Side-chain edits in a nanobody directed at an RNA-binding protein

The target was an RNA-binding protein, or possibly one domain of it: MRDVPIRDEVIRLGQLLKYSGLVDSGTEAKHVLTEGLVQVNGEPESRRGRQLRAGDVVALKGDDEPVRITPCPT

The starting nanobody, numbered sequentially like the target, was: EVQLVESGGGLVQPGGSLRLSCAASGFTLSDKSMSWVRQAPGKGLEWIGRIRVIGLTSYNPSLKSLVTISRDNSKNTLYLQMNSLRAEDTATYYCARGDSRPEYMSYWGQGTTVTVSS

This is the structural model for those sequences.
């Protein structure tokens, strides 16, 4: 599991996928979401606009290293 | 046990093409994101690209025009096609199980060496 700090209190799932490097583009984010490859806190999630906060865990099917959202130090 | 075995390296002339293979065992290759990574002599690791479970490929922008990643699921084998090779493409080429970050790859092959020289 790797930590990904976010600047704001909230990040949308589609933004997180690209920001964290789990995907390389918005097109790839759309594909992984529509194909059911994304889990948030162990539950399937397909909504690109799902709001995420510190402590949330995002995983892609086929990737061995989940991402945990952490707060950005002020 | 998970194993990745690269093959197909060797000496090639500048401008030539080469296809590398990575035979996977101990897991189903199409169930995992797979990457190619290279290391030129005296340099750090350079990510080449990846193929995801759904077959979607992504590449290092500096290499995108030169490489193509594919797989043959019936042979549990990953491929790297390289074209228009230059001396600077001389490196050891690795397949690895994981995304674009070499520090987070879970399994690595031993590598196959490609030398581009007249």
């Amino acid at each position: 599991m790797r930590d990904v700090p976010i600047r704001d209190e909230v990040i949308r799932l589609g933004q997180l996928l690209k920001y964290s490097g789990l995907v390389d583009s918005g097109t790839e984010a759309k594909h992984v979401l529509t194909e059911g490859l994304v889990q948030v806190n162990g539950e399937p999630e397909s909504r690109r606009g799902r709001q995420l906060r510190a402590g949330d865990v995002v995983a892609l099917k086929g990737d061995d290293e989940p991402v945990r959202i952490t707060p950005c130090p002020t | 046990e998970v194993q990745l075995v690269e093959s197909g390296g060797g000496l090639v002339q500048p401008g030539g093409s080469l296809r590398l293979s990575c035979a996977a065992s101990g897991f189903t290759l199409s169930d995992k994101s797979m990457s190619w990574v290279r290391q030129a002599p005296g340099k750090g690791l350079e990510w080449i690209g990846r193929i995801r479970v759904i077959g979607l490929t992504s590449y290092n922008p500096s290499l995108k025009s030169l490489v193509t990643i594919s797989r043959d699921n019936s042979k549990n084998t990953l491929y790297l096609q390289m074209n228009s090779l230059r001396a600077e493409d001389t490196a050891t080429y690795y397949c690895a199980r994981g995304d674009s970050r070499p520090e987070y790859m879970s399994y690595w092959g031993q590598g196959t060496t490609v030398t581009v020289s007249s």

Every structure and outcome here was computed, not measured in an assay.

The first variant carried Lys32Leu in the binder's CDR1, where the lysine had rested against target Gly62 and formed a salt bridge with target Asp64. Relative to the starting design, the edit weakened the predicted interaction. The variant could not be placed reliably on the target. Leucine cannot pair with a carboxylate, so the loss of the salt bridge was a plausible cause.

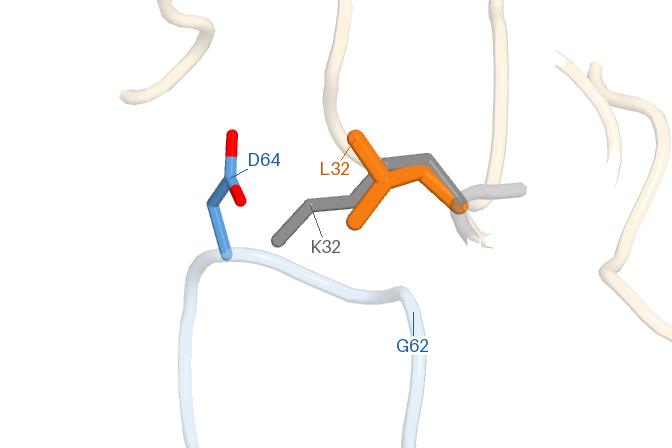
Lys32Leu is shown with target Gly62 and Asp64, with the old side chain in gray, the new one in orange and target residues in blue. The close-ups each come from a single predicted structure, whose polar contacts are dashed; the discussion ignores those that don't recur across predictions.

Leu56Gln, in CDR2, replaced a leucine that lay against target Glu28. With this edit, the binder was expected to hold the target much as before. The glutamine leaned on target His31 instead, and binder Val53 reached target Lys61, but polar links to target Asp24 and Asp63 disappeared elsewhere. These changes may have roughly canceled.

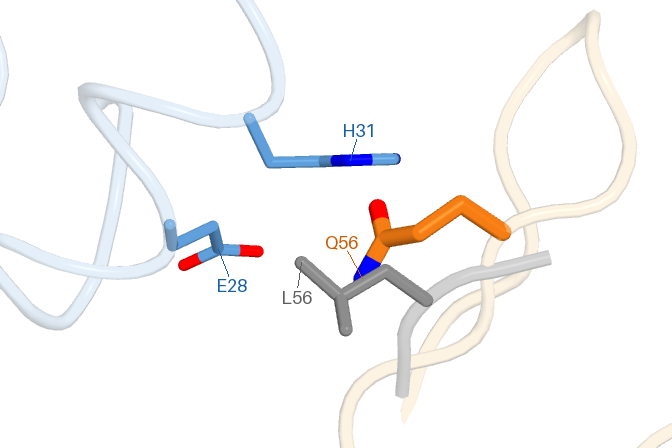
Leu56Gln is shown with target Glu28 and His31.

Ile54Val shortened a CDR2 side chain that touched target Glu35 and Leu37. The prediction was that binding would be essentially unaffected. Valine kept the contact with Leu37 but not Glu35, and binder Leu56 parted from target Glu28. A smaller branched hydrocarbon apparently sufficed as long as it still met the target's leucine.

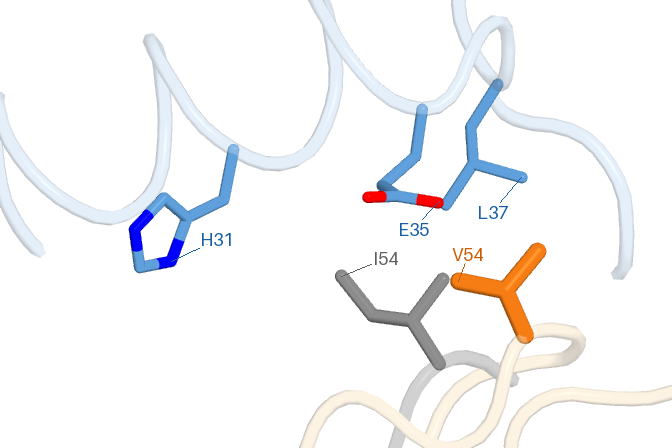
Ile54Val is shown with target His31, Glu35 and Leu37.

Lys32His and Asp99Trp were made together. The lysine had contacted target Gly62 and Asp64, while the aspartate, in CDR3, had sat near the like charge of target Asp63. Computed affinity stayed about level. Histidine only grazed the lysine's partners, whereas tryptophan spread across target Arg2, Gly21, Leu22 and Asp63 and hydrogen-bonded to the Gly21 backbone. A gain at position 99 may have offset the missing salt bridge, although neither edit was tested alone.

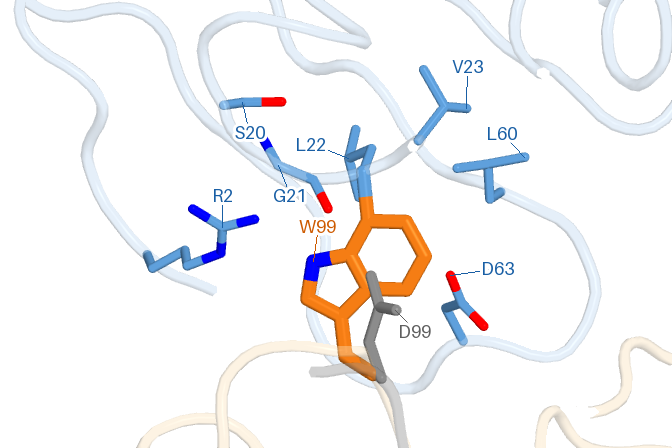
Asp99Trp is shown with target Arg2, Gly21, Leu22, Asp63 and their neighbors.

Lys32Asn was paired with Arg101Ile, replacing both the lysine that bridged to target Asp64 and a CDR3 arginine that lay against target Arg2 despite their shared charge. The modelling pointed to a probable loss of affinity. No dependable binding arrangement emerged. The result was consistent with a need for the lysine's charge, but it could not be assigned to either edit.

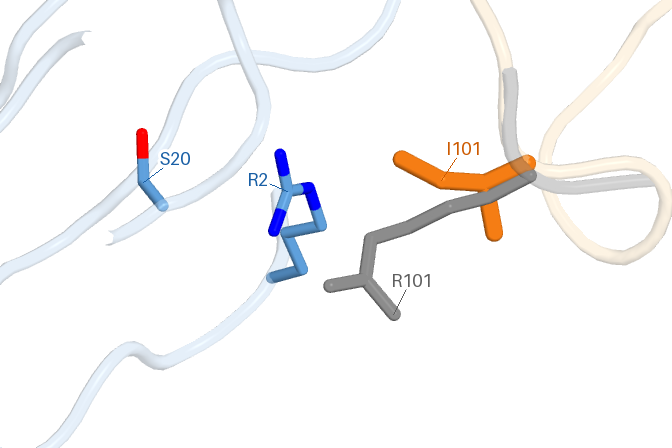
Arg101Ile is shown with target Arg2 and Ser20, with the variant laid onto the earlier design's pose.

Arg97Met removed a CDR3 arginine that formed its own salt bridge with target Asp64. Compared with the running best, still the starting design, the modelled interaction was weaker. The position of the binder became uncertain, so no new contacts could be described. Methionine offers a long, flexible chain without a charge, which suggested that the charge was what this acidic target loop needed.

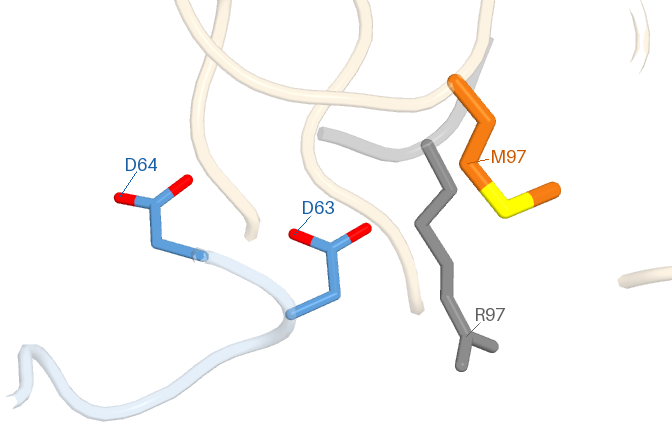
Arg97Met is shown with target Asp63 and Asp64.

Arg101Asp reversed the charge of the binder residue lying against target Arg2. With the aspartate, the binder was predicted to bind less avidly, and it settled into no trustworthy pose. Simple electrostatics would have favored an acid beside an arginine, so the original contacts did not explain the result. The reach or hydrogen-bonding capacity of binder Arg101 may have outweighed any repulsion.

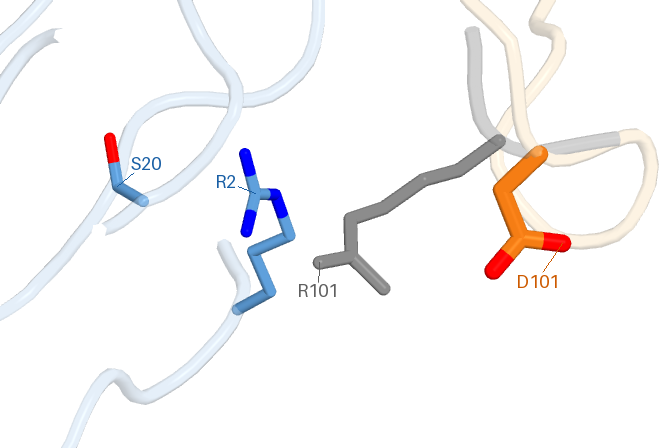
Arg101Asp is shown with target Arg2 and Ser20.

Ser33Gly, in CDR1, replaced a serine that hydrogen-bonded to target Asp63 and, backbone to backbone, to target Gly62. Making this edit was expected to leave binding about where it was. Glycine preserved the backbone bond, while target Asp63 lost both the serine's hydrogen bond and a salt bridge from binder Arg52. Those links appeared dispensable in this setting.

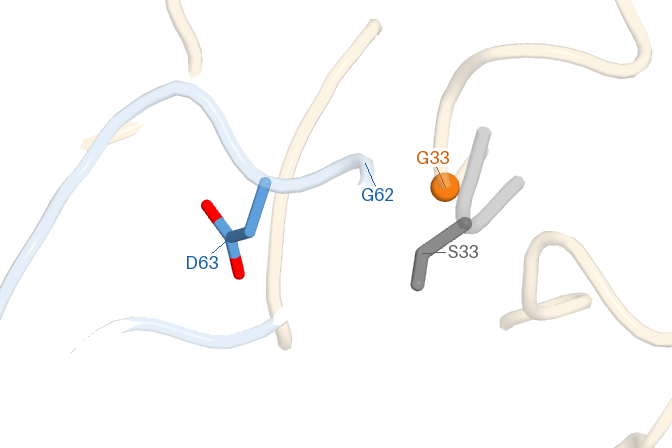
Ser33Gly is shown with target Gly62 and Asp63.

Tyr104Asn exchanged a CDR3 ring that touched target Arg2 and Glu65 for a small amide. Predicted affinity was roughly flat. Asparagine still met Arg2, though not Glu65, and binder Leu56 picked up a contact with target His31. The aromatic ring therefore seemed to contribute little that could not be replaced.

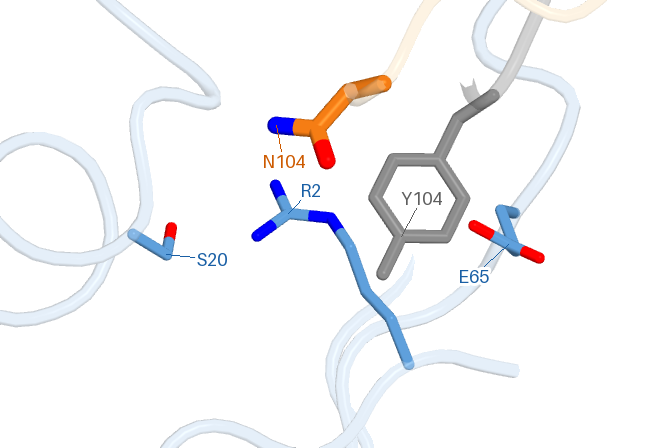
Tyr104Asn is shown with target Arg2, Ser20 and Glu65.

Ser33Asn placed an amide where the binder's serine had bonded to target Gly62 and Asp63. The calculation indicated a probable gain in affinity, and this variant replaced the starting design as the running best. Asparagine retained the serine's bonds, fitted against Gly62 and added a hydrogen bond to the backbone of target Lys61. Nearby, binder Arg52, Leu56 and Ser58 gained contacts with target Val32, His31 and Glu28, respectively, while some others lapsed, including the salt bridge from binder Arg52 to target Asp63. The amide probably had the reach to engage more of the loop's exposed backbone.

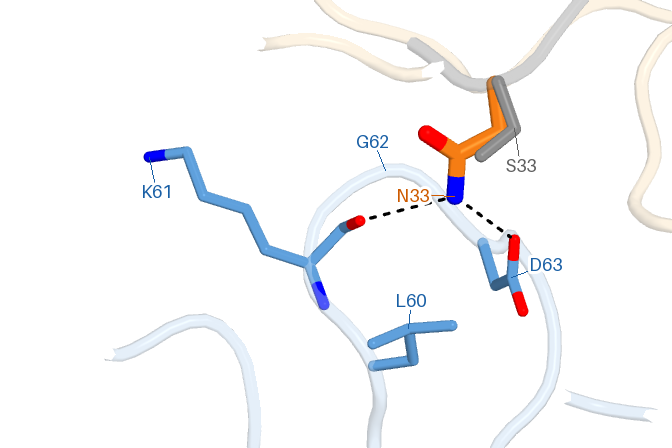
Ser33Asn is shown with target Leu60, Lys61, Gly62 and Asp63.

Asn33Gln and Tyr104Gln came together, lengthening the amide that engaged target Lys61 to Asp63 and replacing the ring beside target Arg2. Relative to the running best, the pair weakened the computed interaction and was not kept. Binder Gln33 held only the backbone bond to target Gly62, and the CDR2 contacts gained with asparagine were lost. Binder Gln104 hydrogen-bonded to target Arg2 and touched target Glu65. An overlong side chain at position 33 was a reasonable explanation, though the variant did not isolate it.

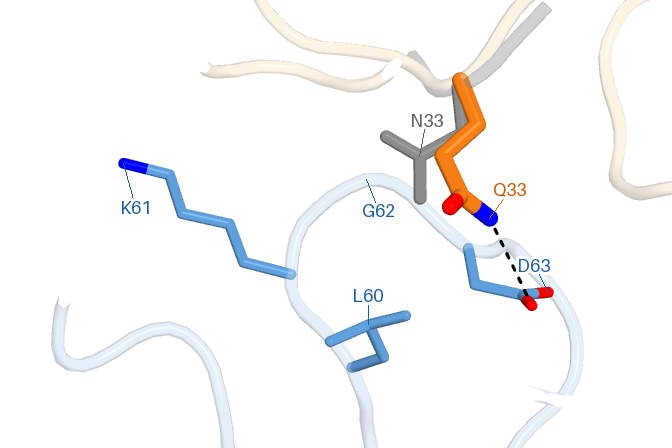
Asn33Gln is shown with target Leu60, Lys61, Gly62 and Asp63.

Leu56Tyr was combined with Asp99Ser. In the running best, the leucine touched target His31, and the aspartate lay against target Leu22, close to the negative charge of target Asp63. With both edits, the binder was expected to bind more avidly, and both were carried forward. Tyrosine stayed against His31, while serine hydrogen-bonded to Asp63 through its backbone and side chain. Replacing a repelling acid with a hydrogen-bond donor may have helped, as may the broader ring against the histidine, but their shares could not be separated.

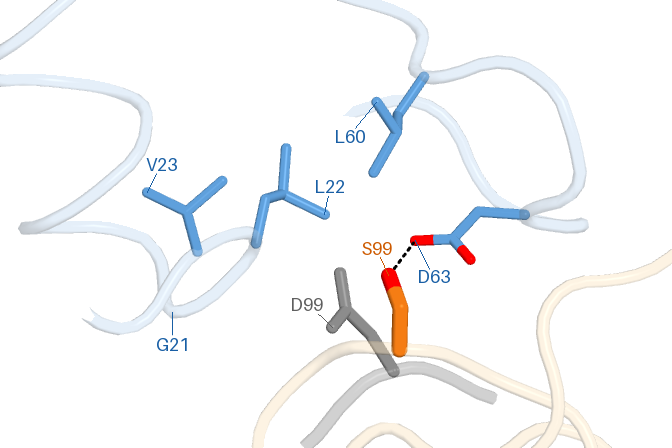
Asp99Ser is shown with target Gly21, Leu22, Val23, Leu60 and Asp63.

Arg52Phe, in CDR2, replaced an arginine that hydrogen-bonded to the backbone of target Leu22 and touched target Val32. Binding was predicted to improve by a large margin, and the variant became the running best. The phenyl ring lay against Glu28 and Val32 on a target helix. Binder Arg50 took over the bond to the Leu22 backbone and traded a salt bridge with target Asp24 for one with target Asp63. Binder Ser99 gave up a hydrogen bond to Asp63 and made one to the backbone of target Gly21. The site probably suited a nonpolar ring, with the neighboring arginine supplying the polar interactions.

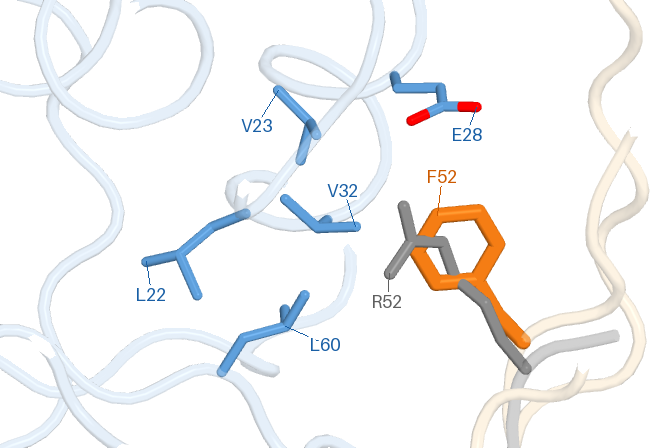
Arg52Phe is shown with target Leu22, Val23, Glu28, Val32 and Leu60.

Ile54Gly removed the binder side chain that met target Glu35 and Leu37. Computed affinity went down, and the isoleucine was retained. Glycine made no lasting contact with the target. Since valine had been tolerated earlier, the position seemed to need some hydrocarbon against Leu37, although added loop flexibility could also have contributed.

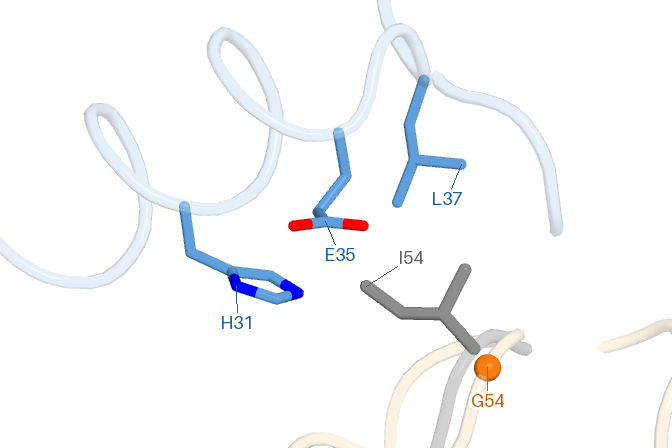
Ile54Gly is shown with target His31, Glu35 and Leu37.

Asp31Asn neutralized a CDR1 residue that only brushed target Gly62. The prediction suggested no real difference in affinity, and the running best stood. Asparagine was just as marginal a contact, so the position probably lay too far toward the rim for its charge to matter.

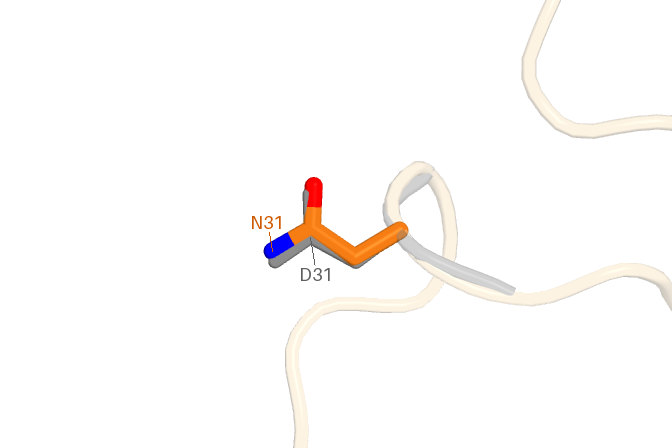
Asp31Asn is shown with no target residue near enough to be drawn.

Phe52Tyr added a hydroxyl to the binder ring lying against target Glu28 and Val32. Against the running best, the edit made the modelled interaction weaker. Tyrosine still touched Val32 and now hydrogen-bonded to Glu28, but binder Arg50 lost its salt bridge to that glutamate, and binder Ser106 no longer packed against target Asp64. The hydroxyl may have displaced a charge pair worth more than the bond it made.

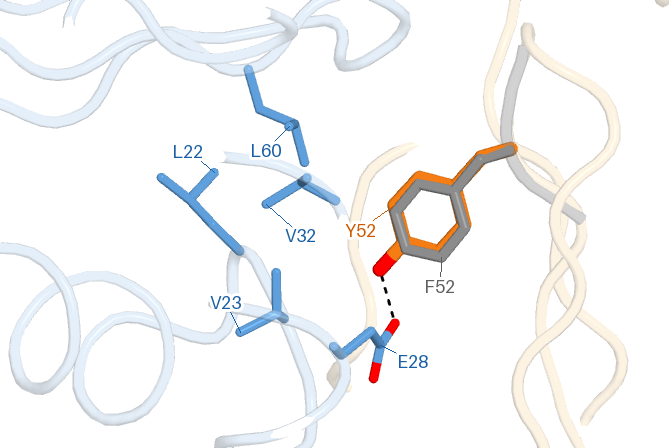
Phe52Tyr is shown with target Leu22, Val23, Glu28, Val32 and Leu60.

The best design of the series carried Ser33Asn, Arg52Phe, Leu56Tyr and Asp99Ser. It ranked far above the start in predicted binding, and its interface was modelled with confidence. Its sequence was: EVQLVESGGGLVQPGGSLRLSCAASGFTLSDKNMSWVRQAPGKGLEWIGRIFVIGYTSYNPSLKSLVTISRDNSKNTLYLQMNSLRAEDTATYYCARGSSRPEYMSYWGQGTTVTVSS

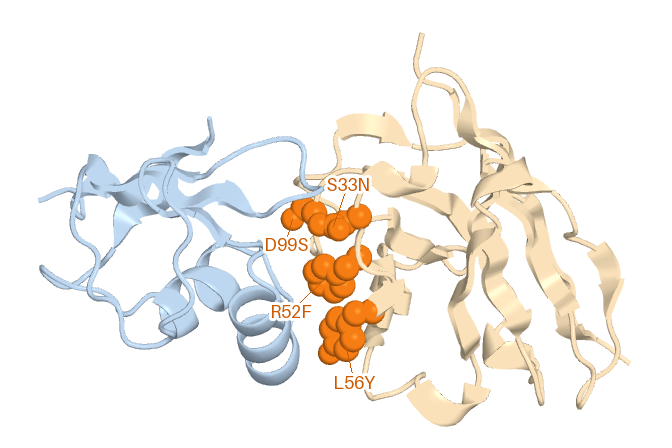
The whole final complex is shown with the target in pale blue, the binder in pale orange and the side chains that differ from the start as orange spheres.

The predictions favored a binder that met the target's loop from Lys61 to Asp64 with positive charges and short polar groups. Binder Lys32 and Arg97 paired with target Asp64, binder Arg50 bridged target Asp63 and Glu28, and asparagine at binder position 33 engaged the loop's backbone. Along the target helix and the adjoining Leu37, they favored phenylalanine at binder position 52 and a branched hydrophobic residue at 54. Tyrosine at 56 and serine at 99 were supported as a pair. In the final complex, binder Ser99, Ser100 and Arg101 hydrogen-bonded to the target backbone between Lys18 and Gly21, which may explain the value of that arginine.

Binder positions 31 and 104 tolerated asparagine without benefit. The changes to avoid, on these predictions, were replacing the partners of target Asp64 with nonpolar residues, putting an acid at binder position 101, stripping the side chain from 54, adding a hydroxyl to the ring at 52 and, less certainly, lengthening the amide at 33.